# Point mutations in a minibinder against a secreted protein

Target sequence: MSIHTRPWRLPLAALLLGLSGAALAHNPICECEEVQAGEIRCKGGFSDGSGAPGVTLDVIGYDEQILVPGKLGADSTLTFKRPDGEFYVLFDAGPGHVVEIDHADIAAP

Starting binder sequence: SLAQQFQQMLQQFQQGLLSAEEIEQMLWIGRQMIKQMAAPVEKNKDKKTEEARQLAENIKNFQKQKAEIRKAAKPVIARKKAERAAQRKQQHQQ

Predicted complex (target, then binder):
């Protein structure tokens, strides 16, 4: 006959990582415009004035396929040909730091 | 796992329990799942083509599901953000 010890009932809620203190205004910003017919330039950055070089900027169709995979350049910009049809631009600097820009909000010059 | 987080958030979204920012996080998790599914994995020669085809089909099926979720989510996000902005304006005018 084996004698069983009572199982541990300690909650694992202590696995939460500590959050940072007060966050300064570091909200993602991304603006896109047609710089000439059929060519879009997007510039990314943050509300504190910092740039976003190397940050992911993807052009995604409404079917969720990636039409133009990309990253912002050293000047925090990316230029790409305007896709046909419906799409959105996704600036992705990580969780909580995402901006979506719908194609309808990217006005022709 | 990302899949478990996504399913939990999807259930909460369908119940109207998520804030605008939480809905945006749910959509972000879905995008990370697509990226993980697409990451290359070395395979032997004969299984490489069939596993790649099945993975591509799974990715396409999830992309279709996410597209429908995003279509439903976009107006909800916009409405919740507009309500919060209106609330701040009323409080500021007191």
């Amino acid at each position: 006959m084996s004698i069983h010890t009572r199982p541990w009932r300690l909650p694992l809620a202590a696995l939460l990582l500590g959050l940072s203190g007060a966050a300064l205004a570091h909200n993602p910003i991304c603006e896109c415009e047609e710089v000439q017919a059929g060519e879009i330039r997007c510039k990314g950055g943050f509300s504190d004035g910092s740039g976003a070089p190397g940050v992911t900027l993807d052009v995604i169709g409404y079917d969720e396929q990636i039409l133009v995979p990309g990253k912002l350049g050293a000047d925090s910009t990316l230029t790409f040909k305007r896709p046909d049809g419906e799409f959105y631009v996704l600036f992705d600097a990580g969780p909580g730091h995402v901006v979506e820009i719908d194609h309808a909000d990217i006005a022709a010059p | 796992s990302l899949a478990q987080q996504f399913q939990q958030m999807l259930q909460q979204f369908q119940q109207g329990l998520l804030s605008a920012e939480e809905i945006e996080q749910m959509l972000w998790i879905g995008r990370q799942m697509i990226k993980q599914m697409a990451a290359p994995v070395e395979k032997n020669k004969d299984k490489k083509t069939e596993e790649a085809r099945q993975l591509a089909e799974n990715i396409k099926n999830f992309q279709k599901q996410k597209a429908e979720i995003r279509k439903a989510a976009k107006p909800v996000i916009a409405r919740k953000k507009a309500e919060r902005a209106a609330q701040r304006k009323q409080q500021h005018q007191q």

The target is a secreted protein, or possibly one domain of it, and the binder is a helical miniprotein of 94 residues. The site spans strands and loops. The target's strands present hydrophobic I60, Y88, L90 and V98 among acidic D58, D92 and E100, while its loops supply P95 and the stretch from Y62 to I66. All structures and binding effects described here come from computational prediction, and none is measured.

The starting binder meets this site with two helices. On helix 2, W28 and R31 face the target around D92 and L90, respectively. On helix 3, Q63, K66 and A67 lie along the target loop containing E64, while R70 and K74 form salt bridges with target E100.

## Q to H at position 63

Changing Q to H at position 63 pushes predicted binding sharply downward. In the starting design, this helix 3 glutamine hydrogen-bonds to the backbone of target E64 and rests against E64 and Q65. Histidine may lack the reach and flexibility to do the same, but the variant cannot be placed reliably on the target, so its contacts are unknown.

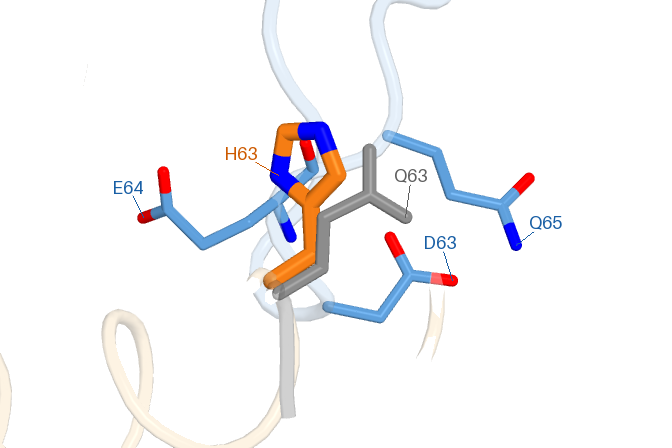
Q to H at position 63, laid onto the earlier pose, with the old side chain gray, the new one orange and target D63, E64 and Q65 blue. Throughout, dashed lines are the polar contacts of just the one model drawn; the text counts only contacts that most of the models share.

## A to K at position 67

As a result of A to K at position 67, much of the predicted affinity is lost. The alanine, on helix 3, sits against target D63. Lysine might seem a natural partner for that acid, yet no dependable binding arrangement emerges, which suggests too little room for a long side chain.

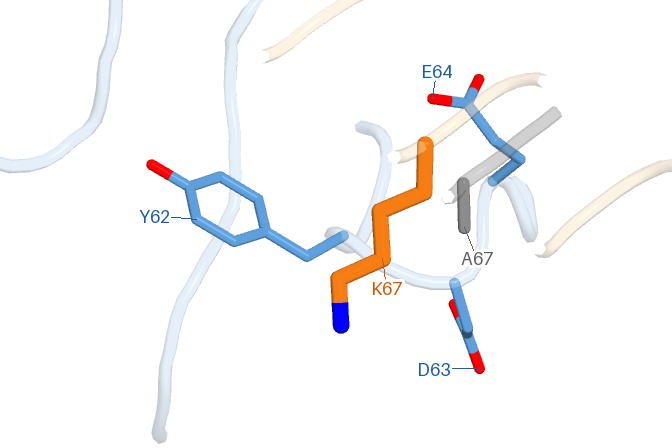
A to K at position 67, with target Y62, D63 and E64.

## W to A at position 28

The variant with W to A at position 28 is predicted to bind far more loosely than the running best. The helix 2 tryptophan donates a hydrogen bond to target D92 and lies over G94 and P95. A methyl group offers neither a donor nor a broad surface, which may be why the modelled complex becomes uncertain.

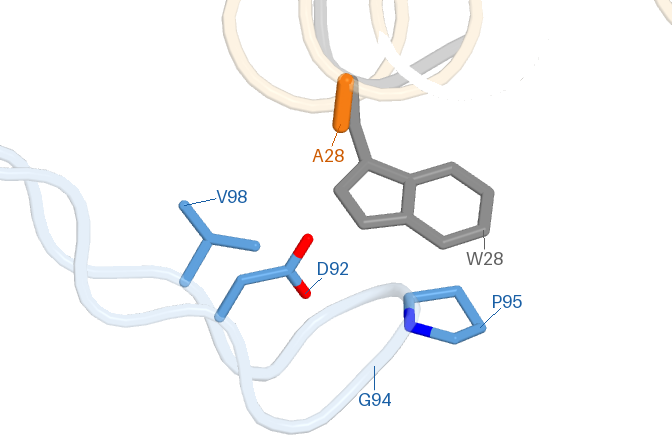
W to A at position 28, laid onto the earlier pose, with target D92, G94, P95 and V98.

## W to H at position 28

Changing W to H at position 28 moves computed binding downward. Histidine keeps the hydrogen bond to target D92, but its smaller ring no longer covers G94 and P95. Elsewhere, binder Q25 meets target P95 and binder R70 pairs with target E64, while binder Q63 loses its bond to the E64 backbone. The hydrogen bond to D92 appears to be only part of what tryptophan provides.

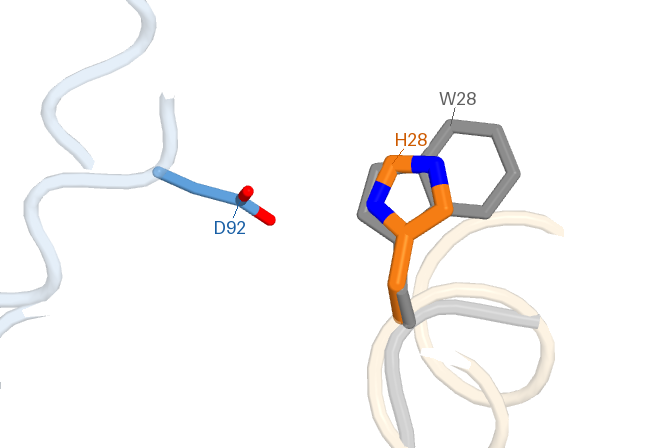
W to H at position 28, with target D92 and the old binder laid onto the new pose.

## Q to L at position 25

With Q to L at position 25, predicted affinity toward the target is gained. The helix 2 glutamine only grazes target P95 and G96, and leucine likewise just brushes P95. These marginal contacts do not explain the gain, although leucine may favor the helix or suit the nonpolar proline nearby. The mutation is carried forward in the running best.

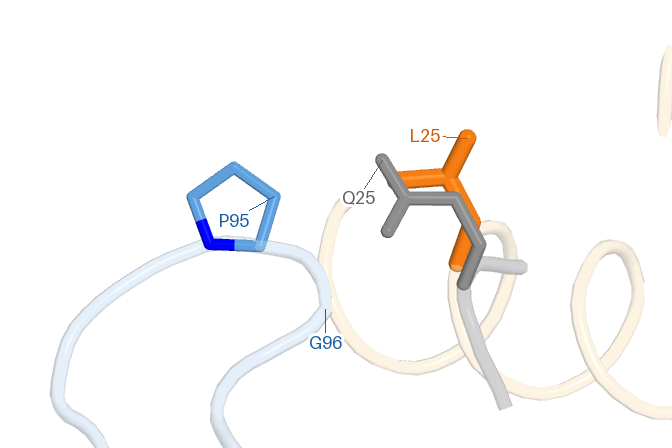
Q to L at position 25, with target P95 and G96.

## W to K at position 28

A binder carrying W to K at position 28 is expected to be much weaker than the running best. Lysine could in principle pair with target D92, but it has no flat ring to lay over G94 and P95. The prediction settles on no trustworthy placement, suggesting that positive charge cannot stand in for the indole.

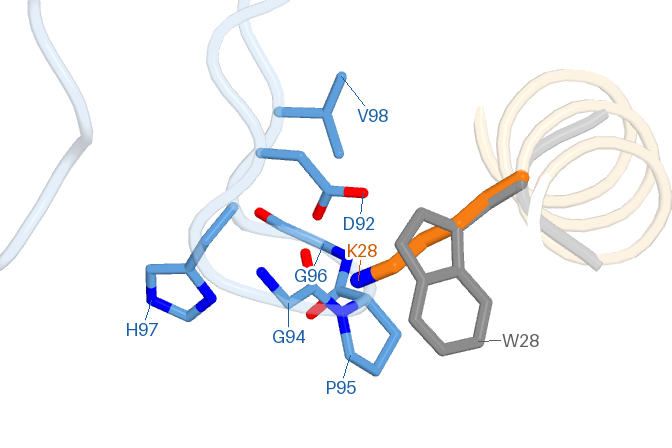
W to K at position 28, laid onto the earlier pose, with target D92 and G94 through V98.

## K to R at position 66

Changing K to R at position 66 lowers predicted binding. The helix 3 lysine lies against target E64 and forms a salt bridge with it. Arginine pairs with target E100 instead, and the binder adopts a different pose. Since the charge is unchanged, side-chain shape probably matters here.

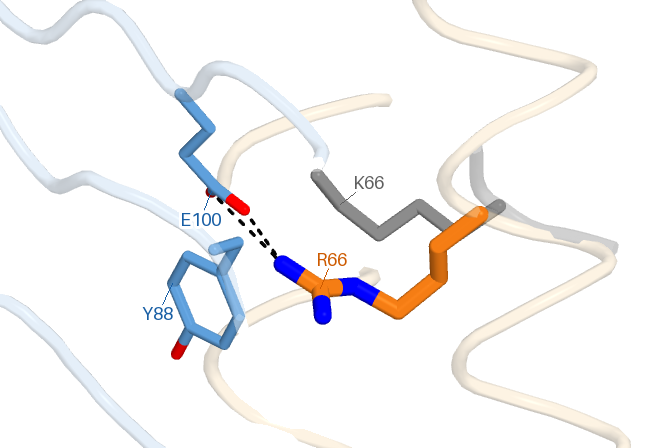
K to R at position 66, with target Y88 and E100 and the old binder laid onto the new pose.

## R to K at position 70

As a result of R to K at position 70, computed affinity is neither clearly gained nor lost. Like arginine, lysine reaches from helix 3 to lean on target Y88 and form a salt bridge with E100. Either long, positively charged side chain seems adequate. The running best keeps R70.

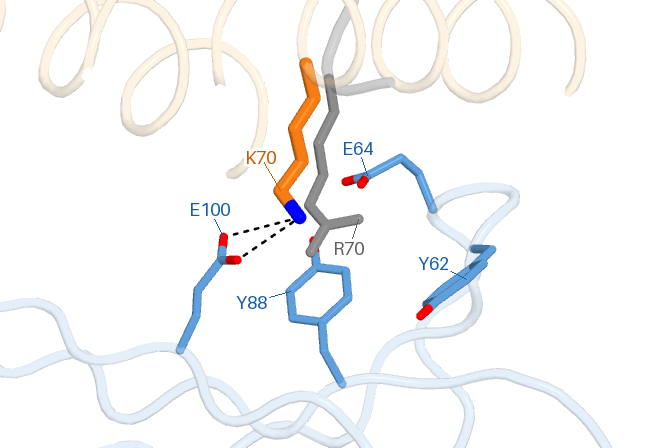
R to K at position 70, with target Y62, E64, Y88 and E100.

## I to L at position 59

The variant with I to L at position 59 is predicted to bind more tightly than the running best. Neither residue at this helix 3 position makes lasting contact with the target. However, binder R31 gains a salt bridge with target E64 and a hydrogen bond to its backbone, so the effect may be indirect, perhaps through how the helices settle together. L59 joins L25 in the running best.

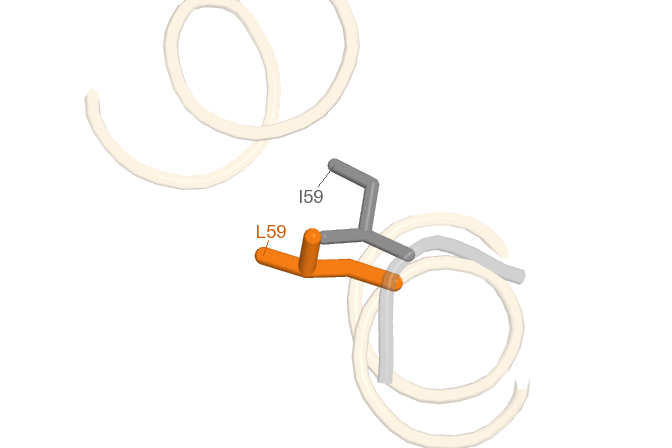
I to L at position 59, with no target residue close enough to be drawn.

## A to L at position 67

Changing A to L at position 67 drives modelled binding steeply downward. Alanine's contact with target D63 gives way to glancing contacts with Y62 and E64. Binder R31 also loses its hydrogen bond to the target E64 backbone, and binder Q63 parts from target Q65. The added bulk probably disturbs the fit along this loop.

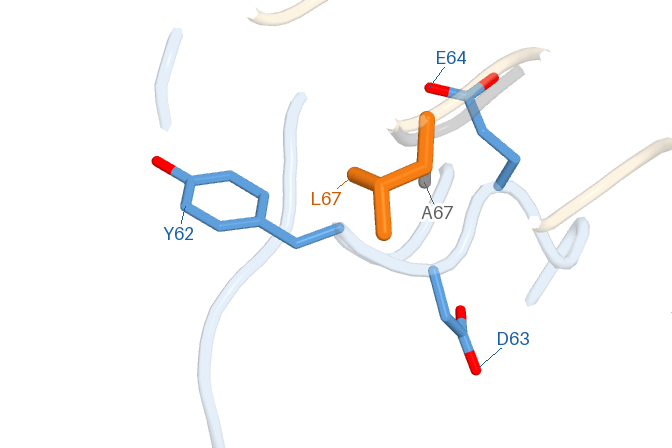
A to L at position 67, with target Y62, D63 and E64.

## R to E at position 70

With R to E at position 70, a large share of the predicted affinity is lost. Arginine's contact with target Y88 and salt bridge to E100 disappear, leaving a negative charge near target E64 and E100. Binder R31 also loses its bond to the E64 backbone. Repulsion in place of attraction is a likely cause.

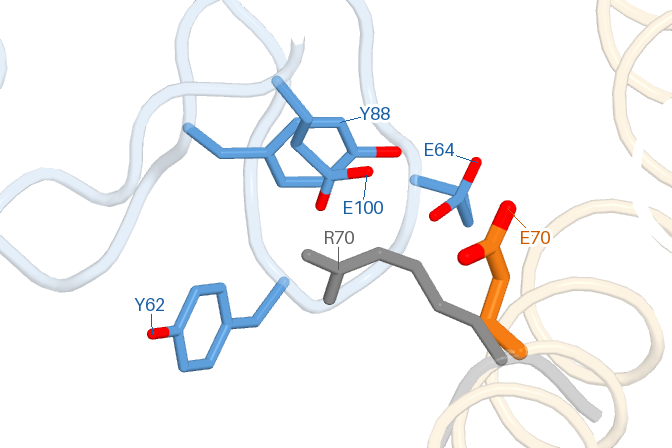
R to E at position 70, with target Y62, E64, Y88 and E100.

## R to Y at position 70

A binder with R to Y at position 70 is expected to hold the target far more loosely than the running best does. Tyrosine rests against target Y88 and E100 and hydrogen-bonds to E100, while binder Q63 loses contact with target Q65. A neutral hydrogen bond apparently cannot replace the salt bridge.

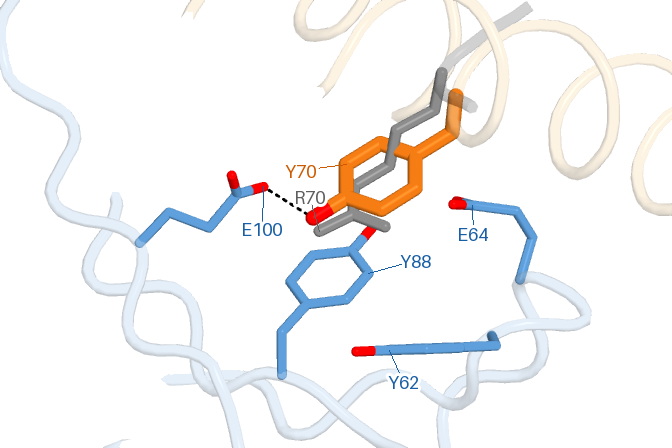
R to Y at position 70, with target Y62, E64, Y88 and E100.

## W to M at position 28

Changing W to M at position 28 sends predicted binding far downward. Methionine meets target V98 instead of D92, G94 and P95, and the pose shifts. Binder I34 reaches target E64, and binder Q63 and K66 gain hydrogen bonds to target Q65 and Y88, respectively. Meanwhile, binder R31 leaves target L90, binder Q63 no longer nestles against Q65, and binder K35 loses its salt bridge with target D58. Hydrophobicity alone seems unable to hold helix 2 in place.

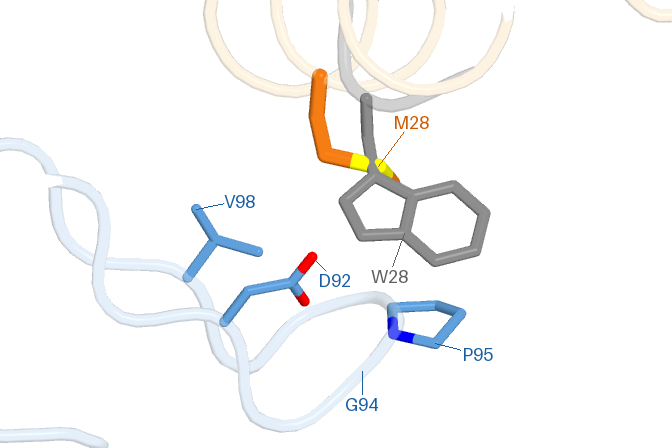
W to M at position 28, with target D92, G94, P95 and V98.

## K to E at position 35

As a result of K to E at position 35, modelled affinity is lost. The helix 2 lysine pairs with target D58, whereas glutamate pairs with target K71 in a shifted pose. Binder E24 and L25 settle against target P95, and E24 bonds to the target G96 backbone. However, binder W28 loses target D92 and P95, and binder R31 loses target I60. The new contacts appear not to repay those given up.

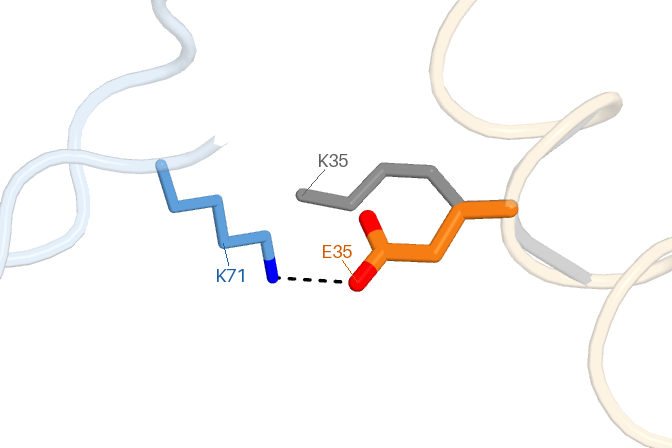
K to E at position 35, with target K71 and the old binder laid onto the new pose.

## R to E at position 31

The variant with R to E at position 31 is predicted to be about on par with the running best. The helix 2 arginine lies against target I60 and L90 and engages both the charge and the backbone of E64. Glutamate retains only the I60 contact and sits near acidic D58 and E64. The contacts do not explain why this is tolerated, and the mutation is not carried forward.

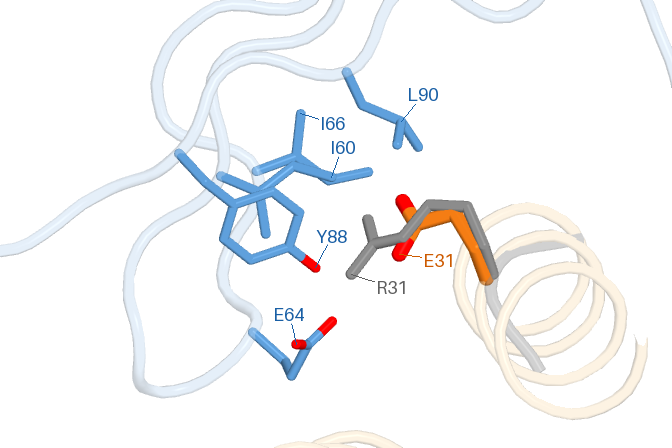
R to E at position 31, with target I60, E64, I66, Y88 and L90.

## R to L at position 70

Changing R to L at position 70 pushes computed binding strongly downward. Leucine preserves the contact with target Y88 but cannot form a salt bridge with E100, and binder R31 loses its bond to the target E64 backbone. Together with the lysine, glutamate and tyrosine variants, this points to a need for positive charge.

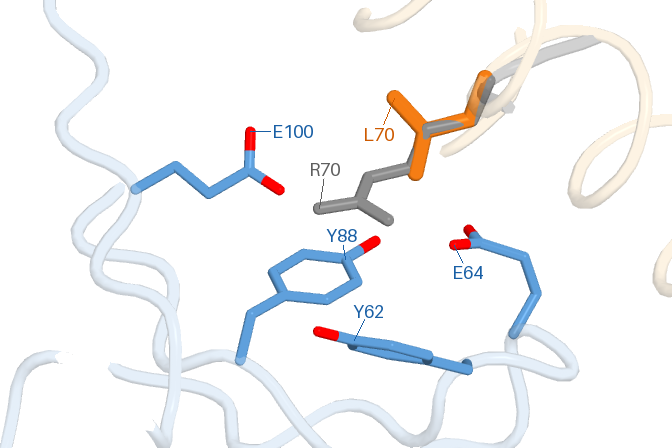
R to L at position 70, with target Y62, E64, Y88 and E100.

## A to H at position 67

With A to H at position 67, predicted affinity falls by a wide margin. Histidine trades alanine's contact with target D63 for contact with Y62, including a backbone hydrogen bond, while binder Q63 separates from target Q65. Charged, aliphatic and aromatic replacements all fare badly here, so size is the likely common problem.

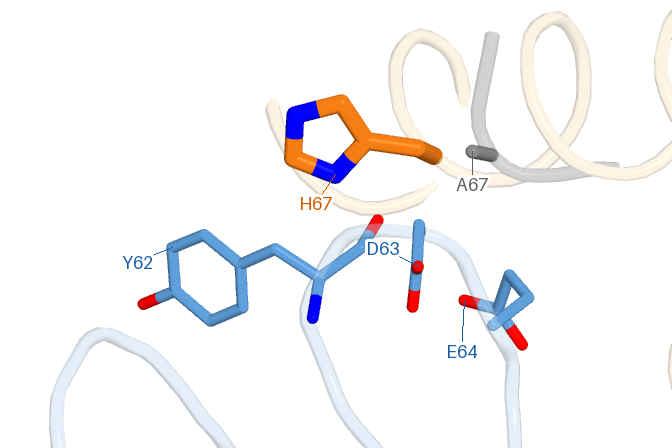
A to H at position 67, with target Y62, D63 and E64.

## W to V at position 28

A binder with W to V at position 28 is modelled as far looser than the running best. In a shifted pose, valine touches target V98 and E100 instead of D92, G94 and P95. Binder K35 switches from target D58 to D92, and binder I34 meets target E64. Binder Q63 exchanges its bond to the E64 backbone and its close fit against target Q65 for a hydrogen bond to Q65. As with methionine, losing the indole seems to let the interface slip.

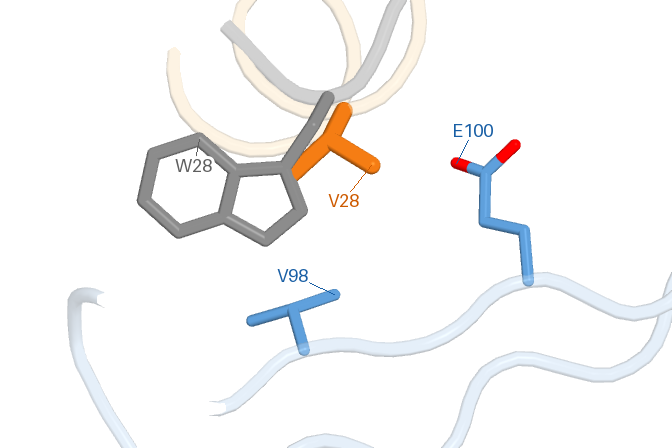
W to V at position 28, with target V98 and E100 and the old binder laid onto the new pose.

## R to H at position 31

Changing R to H at position 31 pushes predicted binding upward. Histidine gives up arginine's links to target E64 but keeps I60 and L90, adds contact with D58 and I66, and hydrogen-bonds to D58. Binder I34 also comes to rest on target I66. A compact ring with a polar edge plausibly suits this hydrophobic patch bordered by an acid. The mutation is carried forward.

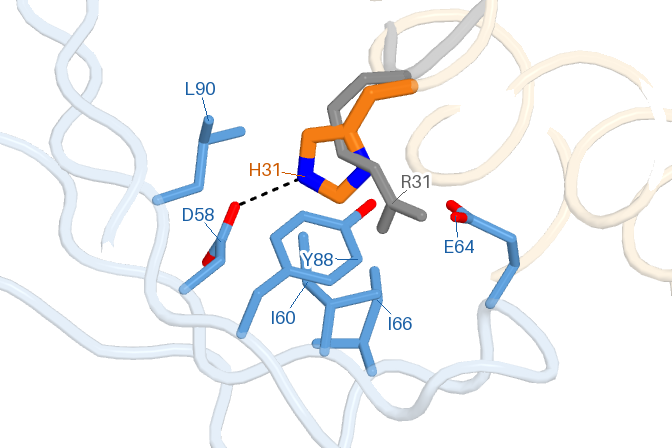
R to H at position 31, with target D58, I60, E64, I66, Y88 and L90.

## The design combining L25, H31 and L59

The overall best design carries Q to L at position 25, R to H at position 31 and I to L at position 59. It is predicted to bind far better than the starting design, and its interface is modelled with confidence.

Final binder sequence: SLAQQFQQMLQQFQQGLLSAEEIELMLWIGHQMIKQMAAPVEKNKDKKTEEARQLAENLKNFQKQKAEIRKAAKPVIARKKAERAAQRKQQHQQ

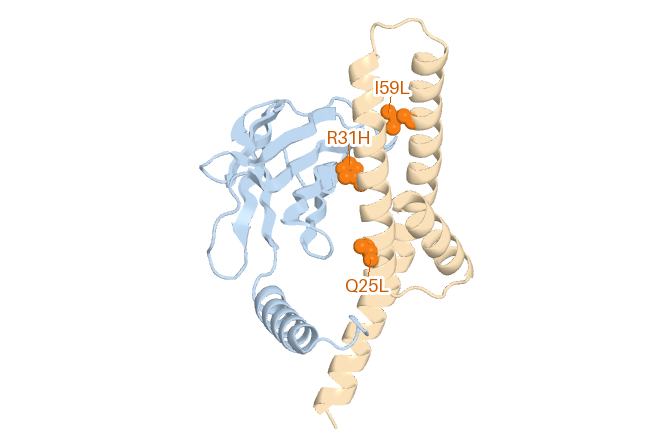
The whole final complex, with the target pale blue, the binder pale orange and the side chains that differ from the start as orange spheres.

## What the predictions favor against this target

On binder helix 2, the predictions favor tryptophan at position 28, which combines a hydrogen bond to target D92 with broad coverage of G94, P95 and V98. Histidine is preferred at position 31, where fit against target D58, I60, I66 and L90 seems to matter more than positive charge. Lysine at position 35 pairs with target D58. Binder Q32 bonds to target D92 and binder I34 touches target I66, although neither is tested by mutation.

On helix 3, they favor glutamine at position 63 for the target E64 backbone, lysine at position 66 for the E64 side chain, and a small alanine at position 67 against target D63. Position 70 calls for arginine or lysine to lie along target Y88 and reach E100, which the untested binder K74 also engages. Leucine is favored at positions 25 and 59 despite little or no direct contact.

The predictions argue against replacing binder W28 or Q63, enlarging A67, removing the positive charge at position 70, reversing it at position 35, or substituting arginine at position 66. Variants that gain new contacts by moving the binder out of its pose are consistently predicted to bind less well.